The target was prefoldin subunit 4 from Chlorophyta.

Target sequence: MATSEVNWEDQQHICAFGRFNTRLHEVNAELRAKSKMAEDLEEASNELIITDDDAVQYSVGETFIAVDNDTAETMLEKAADETREEVAKLEKERDELKSAMAELKTKLYGKFGNSINLEED

Starting minibinder: MKRRLRVYESEIEGDSAEELYEKLKEIFGDYITEENKEDLLEQFESADAKDMKVSRYAEIEVNN

The two are predicted to dock like this:
């Protein structure tokens, strides 16, 4: 039985799988970082509600800017919302990558069987 | 016992000290005092001005 030869279209599918896998790892790493940020911002907002401080110190490099408690709460809430929106966009991209990679796996393993191994690490 | 929680909020980018300052002014408005403005501009001008980035953090005092 002749093994299927890798033609140009097959090479494009193998390369695309590799690119998607690389991006998937980047997206997963970014998701972990952004999710941690969202959790930290939510924790800070909750602590600000509990604390009696009149103002919050914002550091920008070596400079400190005092912002009143109510405004700081609004800024924290806005930052948390923006971070959660970024997480949602990344989750959508992750799901699209997984779907595209699954389609490529079906094509390539369907044509080549055990003669090919697609790395997903 | 009190401790300080330091929380990252955003990073701003600019190609000059003036650009970075204007972005900070948009965020913080009148909370930026004249002393803050002088400190910020001095800080930004002493750095090499290309692709400048600065992060802002909220610092909140919490009880254990």
């Amino acid at each position: 039985m002749a093994t299927s030869e890798v033609n140009w279209e097959d090479q494009q599918h193998i390369c695309a799988f590799g690119r998607f896998n690389t991006r998937l790892h980047e997206v997963n790493a970014e998701l972990r970082a952004k999710s941690k940020m969202a959790e930290d911002l939510e924790e800070a907002s909750n602590e600000l509600i509990i604390t009696d401080d009149d103002a919050v110190q914002y550091s920008v490099g070596e400079t400190f800017i005092a912002v009143d408690n109510d405004t700081a709460e609004t800024m924290l809430e806005k930052a948390a919302d923006e971070t959660r929106e970024e997480v949602a966009k990344l989750e959508k991209e992750r799901d699209e990558l997984k779907s595209a990679m699954a389609e490529l796996k079906t094509k390539l393993y369907g044509k080549f069987g055990n003669s090919i191994n697609l790395e997903e690490d | 016992m009190k401790r300080r929680l330091r929380v990252y909020e955003s990073e701003i980018e600019g190609d000059s000290a003036e650009e970075l300052y204007e972005k900070l002014k948009e965020i913080f408005g009148d909370y930026i005092t004249e002393e803050n403005k002088e400190d910020l501009l001095e800080q930004f001008e002493s750095a090499d001005a290309k692709d400048m980035k600065v992060s802002r953090y909220a610092e909140i005092e919490v009880n254990n």

Every structure here was computed and every effect was judged from a predicted interface, with nothing measured.

The first mutant carried the binder swaps Y31F, A58L and E59I. Y31 had hydrogen-bonded to target D68 and T71, A58 had touched target Y58, and E59 had paired backbones with target Q57. The swaps seemed to enhance predicted affinity, and this mutant became the reference, the best design so far and the base for further swaps. F31 lost the hydrogen bonds but stayed packed, L58 added target V56 and L76, and I59 lay against target Q57 and S59. Burying more nonpolar surface along the paired strands probably helped.

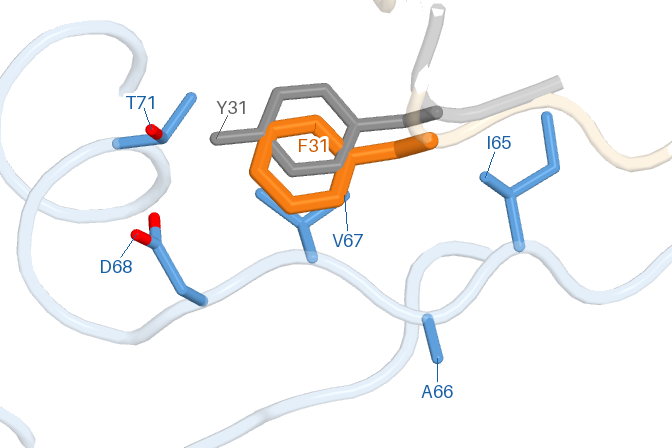
Y31F near target V67, D68 and T71, with the old side chain gray, the new one orange and target residues blue. Only one of the repeated predictions is pictured each time, with dashes for its possible hydrogen bonds; the text counts only contacts that most of the models share.

Next came E9L, R56M and I59Y. E9 had hydrogen-bonded to target Y58 and touched L76 and A79, R56 had rested on target Y58 and M75, and I59 on target Q57 and S59. The result was a far looser predicted binder than the reference. L9 kept only target Y58, M56 moved to target V60, and Y59 traded packing on target Q57 for F64. Reduced coverage of the target helix may have contributed.

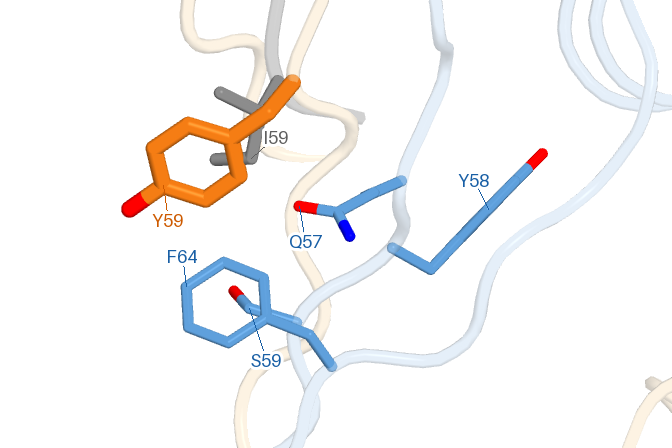
I59Y beside target Q57, S59 and F64.

F28I, F44Q and R56G were combined. F28 had contacted target Y58, V60, I65, V67 and M75, R56 had shared Y58 and M75, and F44 had no steady partner. Together they appeared to favor binding in the prediction and entered the reference. I28 kept all but target V60, Q44 stayed off the interface, and G56 only grazed it. Binder V7 and Y8 gained target L76 and M75, respectively, so the smaller side chains may have let the binder settle differently.

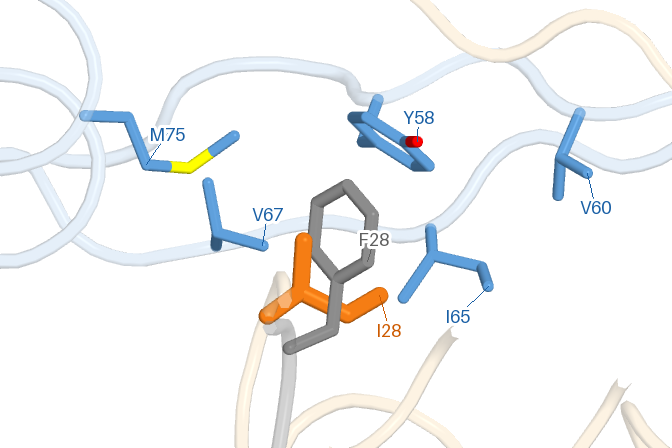
F28I among target Y58, I65, V67 and M75.

Another mutant had N36Q, I60V and N63D. N36 had touched target I65, I60 had sat among target A44, E47, L48 and V56, and N63 had brushed target E47. With these swaps, the modelled complex was much weaker. Q36 hydrogen-bonded to the backbone of target F64, binder V60 lost target L48, and D63 lay near target E43 and E47. Thinner packing and an acid placed near other acids were plausible costs.

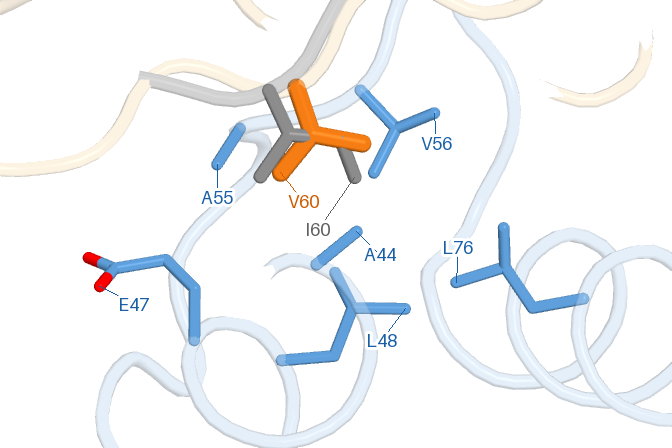
I60V near target A44, E47, L48 and V56.

D39E and N63E changed residues that had only skimmed target T63 and E47, respectively. The pair seemed to leave predicted affinity about intact, and the reference stayed. E39 still skimmed target T63 and E63 had no steady contact, so both were probably too peripheral to matter.

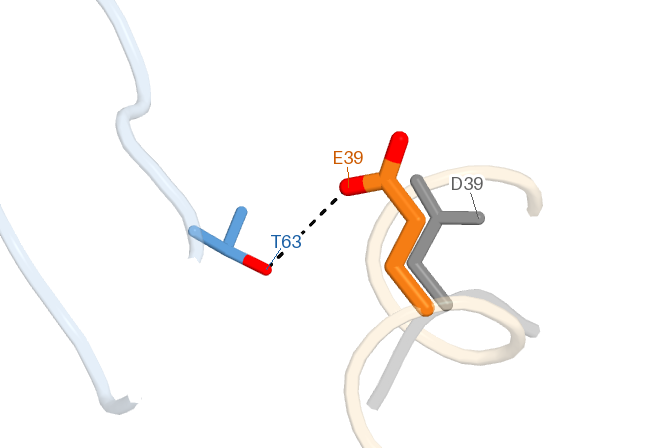
D39E beside target T63.

Y8S, Q43E and E61P followed. Y8 had rested on target M75 and A79, Q43 had hydrogen-bonded to target T63 and the E62 backbone, and E61 had grazed target E47. This mutant was predicted to bind far more loosely and could not be placed reliably. Proline lacks a backbone NH and may have disrupted the binder's third strand, though its effect was not isolated.

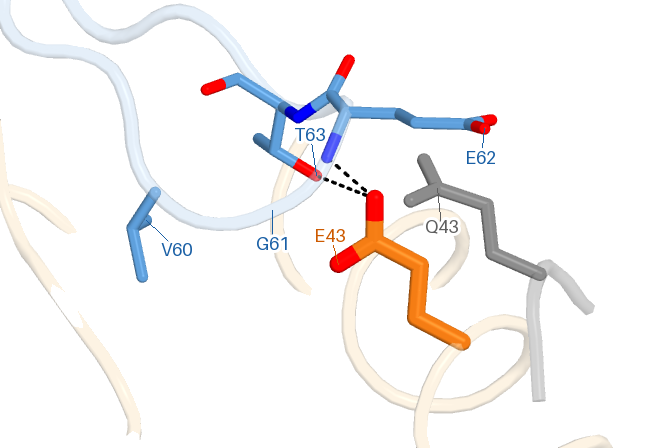
Q43E near target G61, E62 and T63.

L5M, I59V and E61I were tried together. L5 had contacted target E43 and A44, I59 target S59 and F64, and E61, faintly, target E47. The set appeared to disfavor predicted binding. M5 shifted from target A44 to D40, and V59 kept its backbone pairing but lost its side-chain packing. Valine was perhaps too short to cover the target strands.

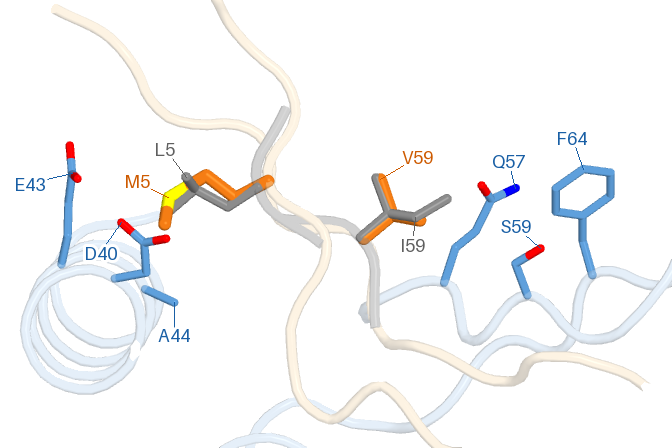
I59V and L5M with target D40, E43, A44, S59 and F64.

The next swaps were L5H, I28L and V62M. L5 had lain on target E43 and A44, I28 on target Y58, I65, V67 and M75, and V62 on target E43 and E47. Once they were introduced, the computed complex was weaker. H5 made no steady contact and L28 lost target V67, losses that apparently outweighed M62 reaching target A44.

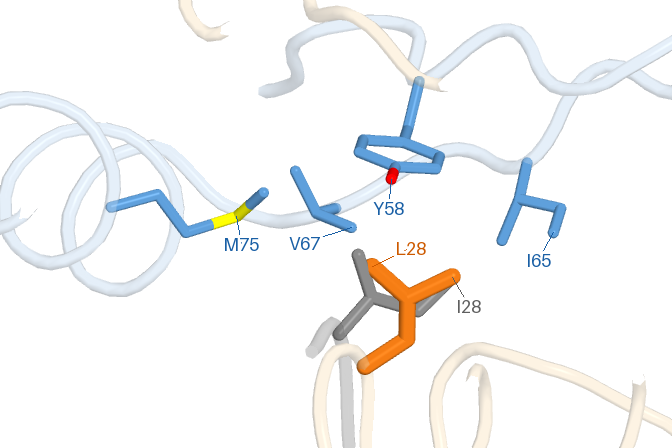
I28L among target Y58, I65, V67 and M75.

Y8A was paired with N63E. Y8 had leaned on target M75 and A79, while N63 had scarcely reached target E47. The pair seemed to raise predicted affinity and was carried into the reference. Both new residues made only faint contacts, but binder I27 gained target M75 and binder I60 gained target L76. Since N63E had been part of a neutral mutant, removing the bulky ring was the likelier cause, perhaps by allowing a closer fit to this helix.

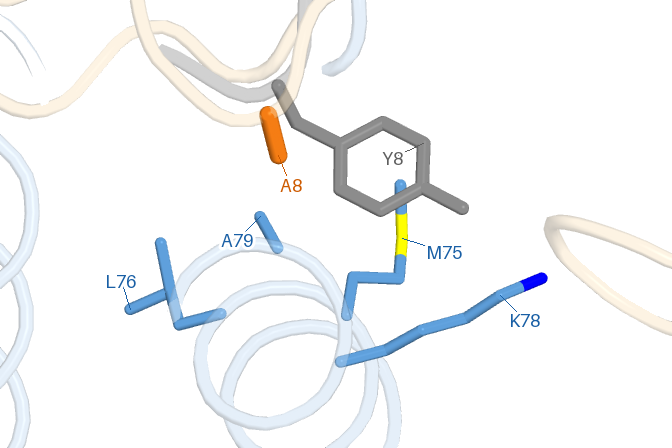
Y8A beside target M75, L76 and A79.

L5R, L24W and L58W all enlarged leucines. L5 had touched target E43 and A44, L24 target Y58 and V60, and L58 target V56, Y58, A72, M75 and L76. The resulting binder was predicted to be far looser than the reference. R5 formed salt bridges with target E43 and E47, and W58 added target V67. However, W24 lost target Y58, and binder V7 and I28 lost target L76 and V67, suggesting that the tryptophans crowded their neighbors.

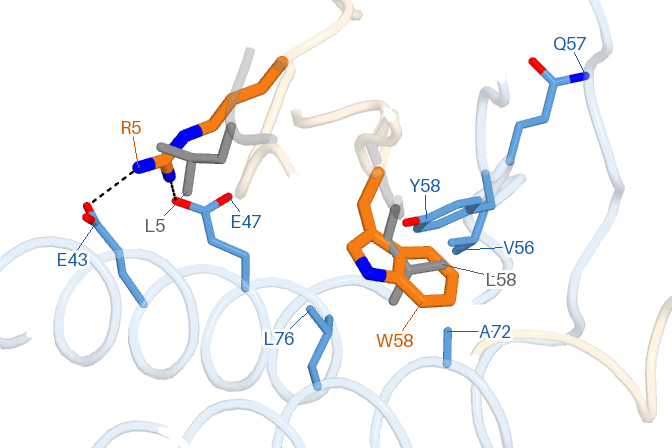
L58W and L5R with target E43, E47, V56, Y58 and L76.

V7F, I28Y and I59L came next. V7 had nestled among target D40, L41, A44 and L76, I28 among target Y58, I65, V67 and M75, and I59 against target S59 and F64. As a group they appeared to disfavor predicted binding strongly. F7 added target M37, Y28 hydrogen-bonded to target Y58 but left I65 and V67, and L59 retained only backbone pairing. The added contacts probably could not repay the lost nonpolar packing.

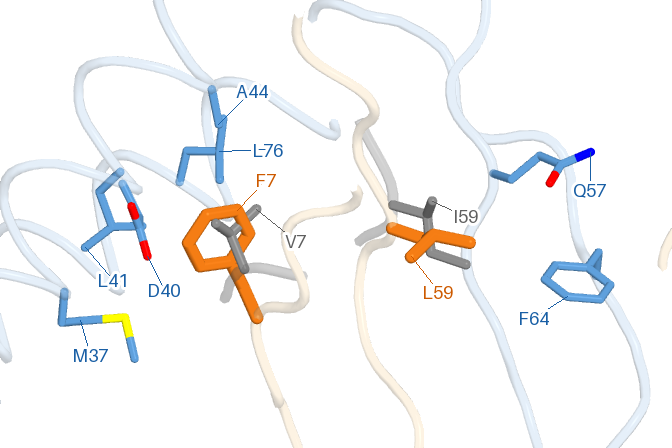
V7F and I59L with target M37, L41, Q57 and F64.

A further mutant bore F31L, N36D and I60V. F31 had covered target V67 and D68, N36 target I65, and I60 target A44, E47, V56 and L76. With these in place, the modelled complex was much weaker. D36 stayed on target I65, but L31 lost target D68 and binder V60 lost target V56 and L76. The smaller side chains likely underfilled their sites.

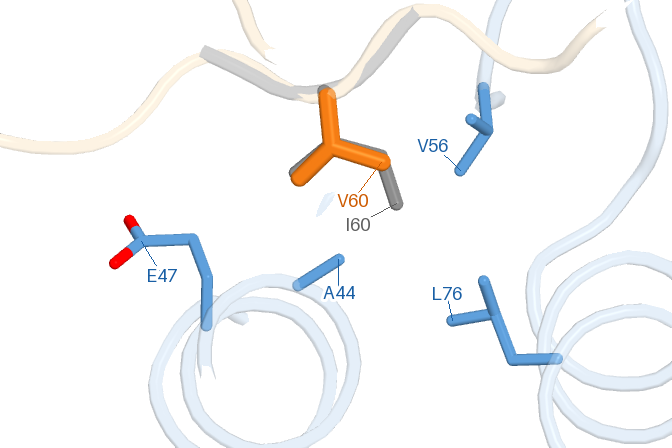
I60V among target A44, E47, V56 and L76.

A8S, L58N and I60L were then combined. A8 had hardly touched the target, whereas L58 and I60 had both pressed against a patch that included target V56 and L76. The swaps seemed to diminish predicted affinity sharply. No dependable pose emerged, but burying a polar asparagine in that nonpolar patch would plausibly be costly.

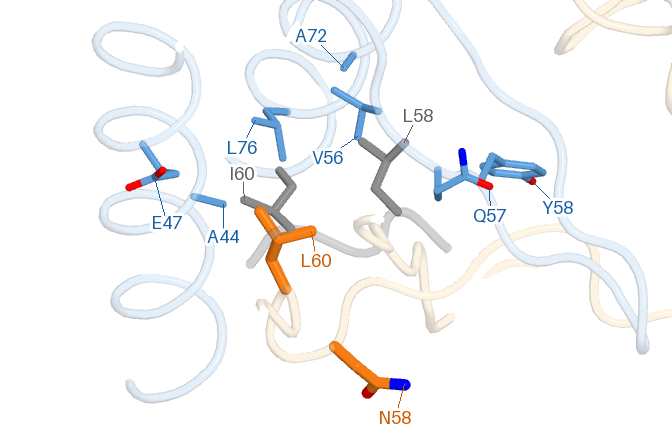
L58N and I60L, laid onto the reference pose, near target V56, Y58 and L76.

R3S, L40D and L58Q formed another mutant. R3 had made a salt bridge with target E43, L40 had touched target V60, and L58 had filled the space between target Y58 and the helix carrying L76. Predicted binding was far looser than for the reference, and the placement was uncertain. Making two nonpolar contacts polar may have harmed the interface or the binder's own core.

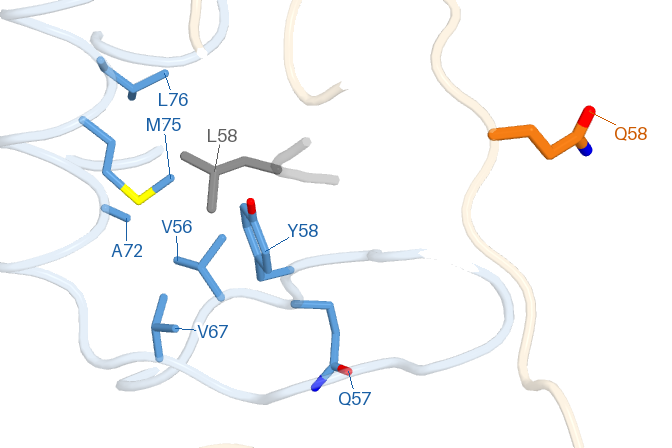
L58Q, laid onto the reference pose, among target V56, Y58, M75 and L76.

L24M, Y57L and I60L followed. L24 had touched target Y58 and V60, Y57 had hydrogen-bonded to target S59, and I60 had spanned target A44, E47, V56 and L76. Taken together, they appeared to disfavor binding in the model. M24 lost target Y58, L57 kept its backbone pairing but lost the additional hydrogen bond, and L60 lost target L76. Shape apparently mattered even among nonpolar side chains.

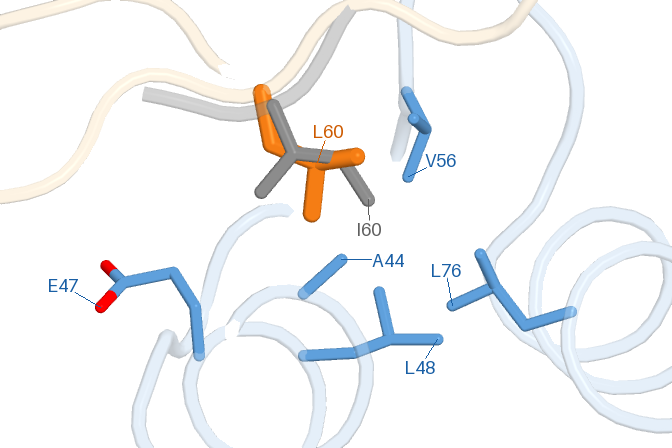
I60L near target A44, E47, V56 and L76.

F31M, I59Y and E61R were tested as a set. F31 had rested on target V67 and D68, I59 on target S59 and F64, and E61 had brushed target E47. When they were introduced, the predicted complex was much weaker. With no trustworthy pose, contacts could not explain the drop, although I59Y had also been in an earlier poor mutant.

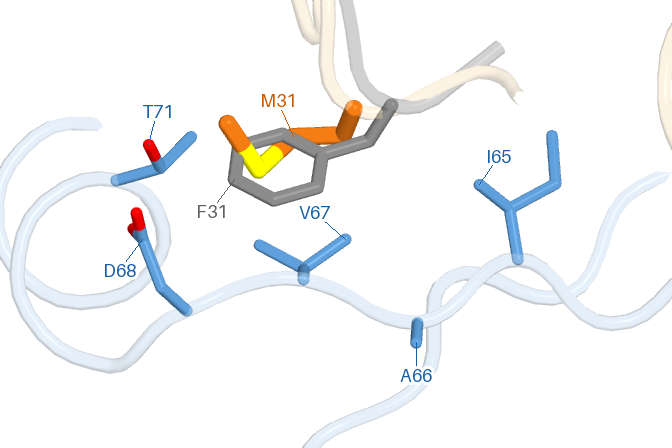
F31M near target V67, D68 and T71.

A8G came with Q43R. A8 had lightly touched target L41, M75, L76 and A79, and Q43 had hydrogen-bonded to target E62 and T63. The pair seemed to lower predicted affinity greatly. R43 still touched target E62 but lost the hydrogen bonds, G8 grazed only target A79, and binder L5 came off target E43 and A44. Lost polar anchoring or a floppier loop could have been responsible.

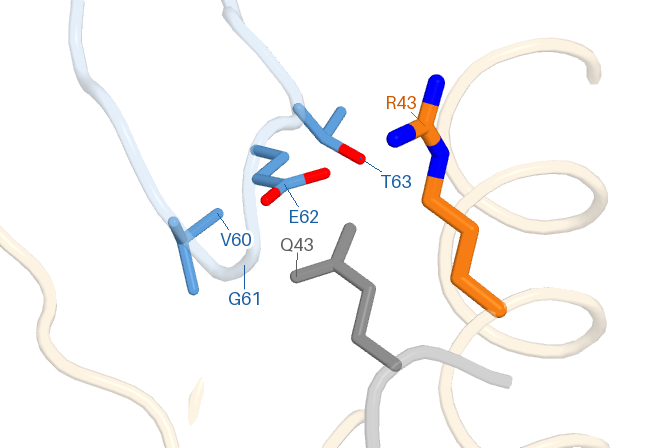
Q43R beside target G61, E62 and T63.

V54A, S55D and G56S altered adjacent residues of the third strand. V54 had lain against target V60, which S55 and G56 had only skimmed. This mutant was a far looser binder in the prediction, with no reliable pose. Trimming the valine or adding a side chain at position 56 may have disturbed the approach to the target strand.

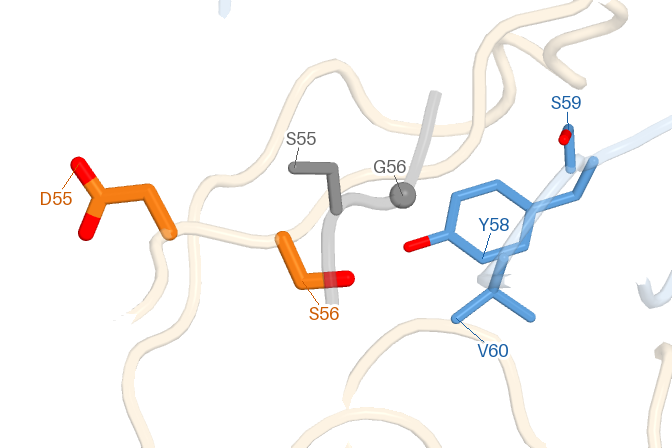
G56S and S55D, laid onto the reference pose, near target Y58, S59 and V60.

The best design was the reference carrying Y8A, F28I, Y31F, F44Q, R56G, A58L, E59I and N63E. It had a confidently modelled interface and was predicted to bind far better than the start.

Final sequence: MKRRLRVAESEIEGDSAEELYEKLKEIIGDFITEENKEDLLEQQESADAKDMKVSGYLIIEVEN

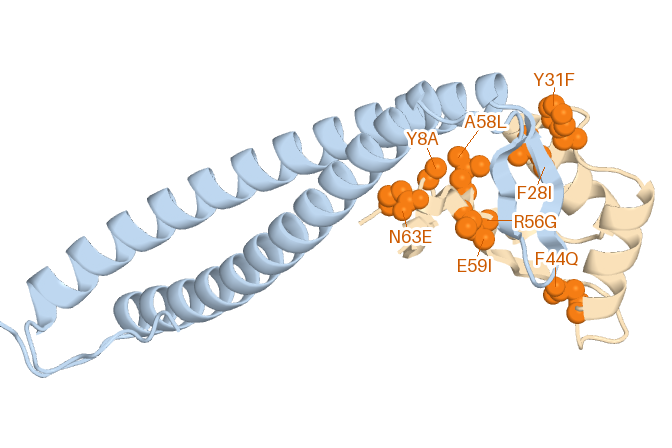
The final complex, with the target pale blue, the binder pale orange and side chains that differ from the start as orange spheres.

The predictions favored a binder strand that paired through Y57 and I59 with target S59 and Q57, surrounded by well-fitted nonpolar side chains. These were leucine at binder position 58 against target V56, Y58, M75 and L76, isoleucine at 59 over target F64, and isoleucine at 60 between target A44 and L76. Binder I28 and F31 covered the patch around target V67, binder L5 and V7 met the helix around target A44, and binder L24, L40 and V54 enclosed target V60. The favored polar contacts included binder Q43 with target E62 and T63, and binder R3 with target E43, while alanine at 8 and glycine at 56 left room at the interface.

Because swaps came in groups, these single-position preferences remained inferences. The predictions disfavored mutants with polar or very bulky residues at binder position 58, replacements for isoleucine at 28, 59 or 60, or a charge at 43, and they did not reward new salt bridges or hydrogen bonds that came at the expense of nonpolar packing.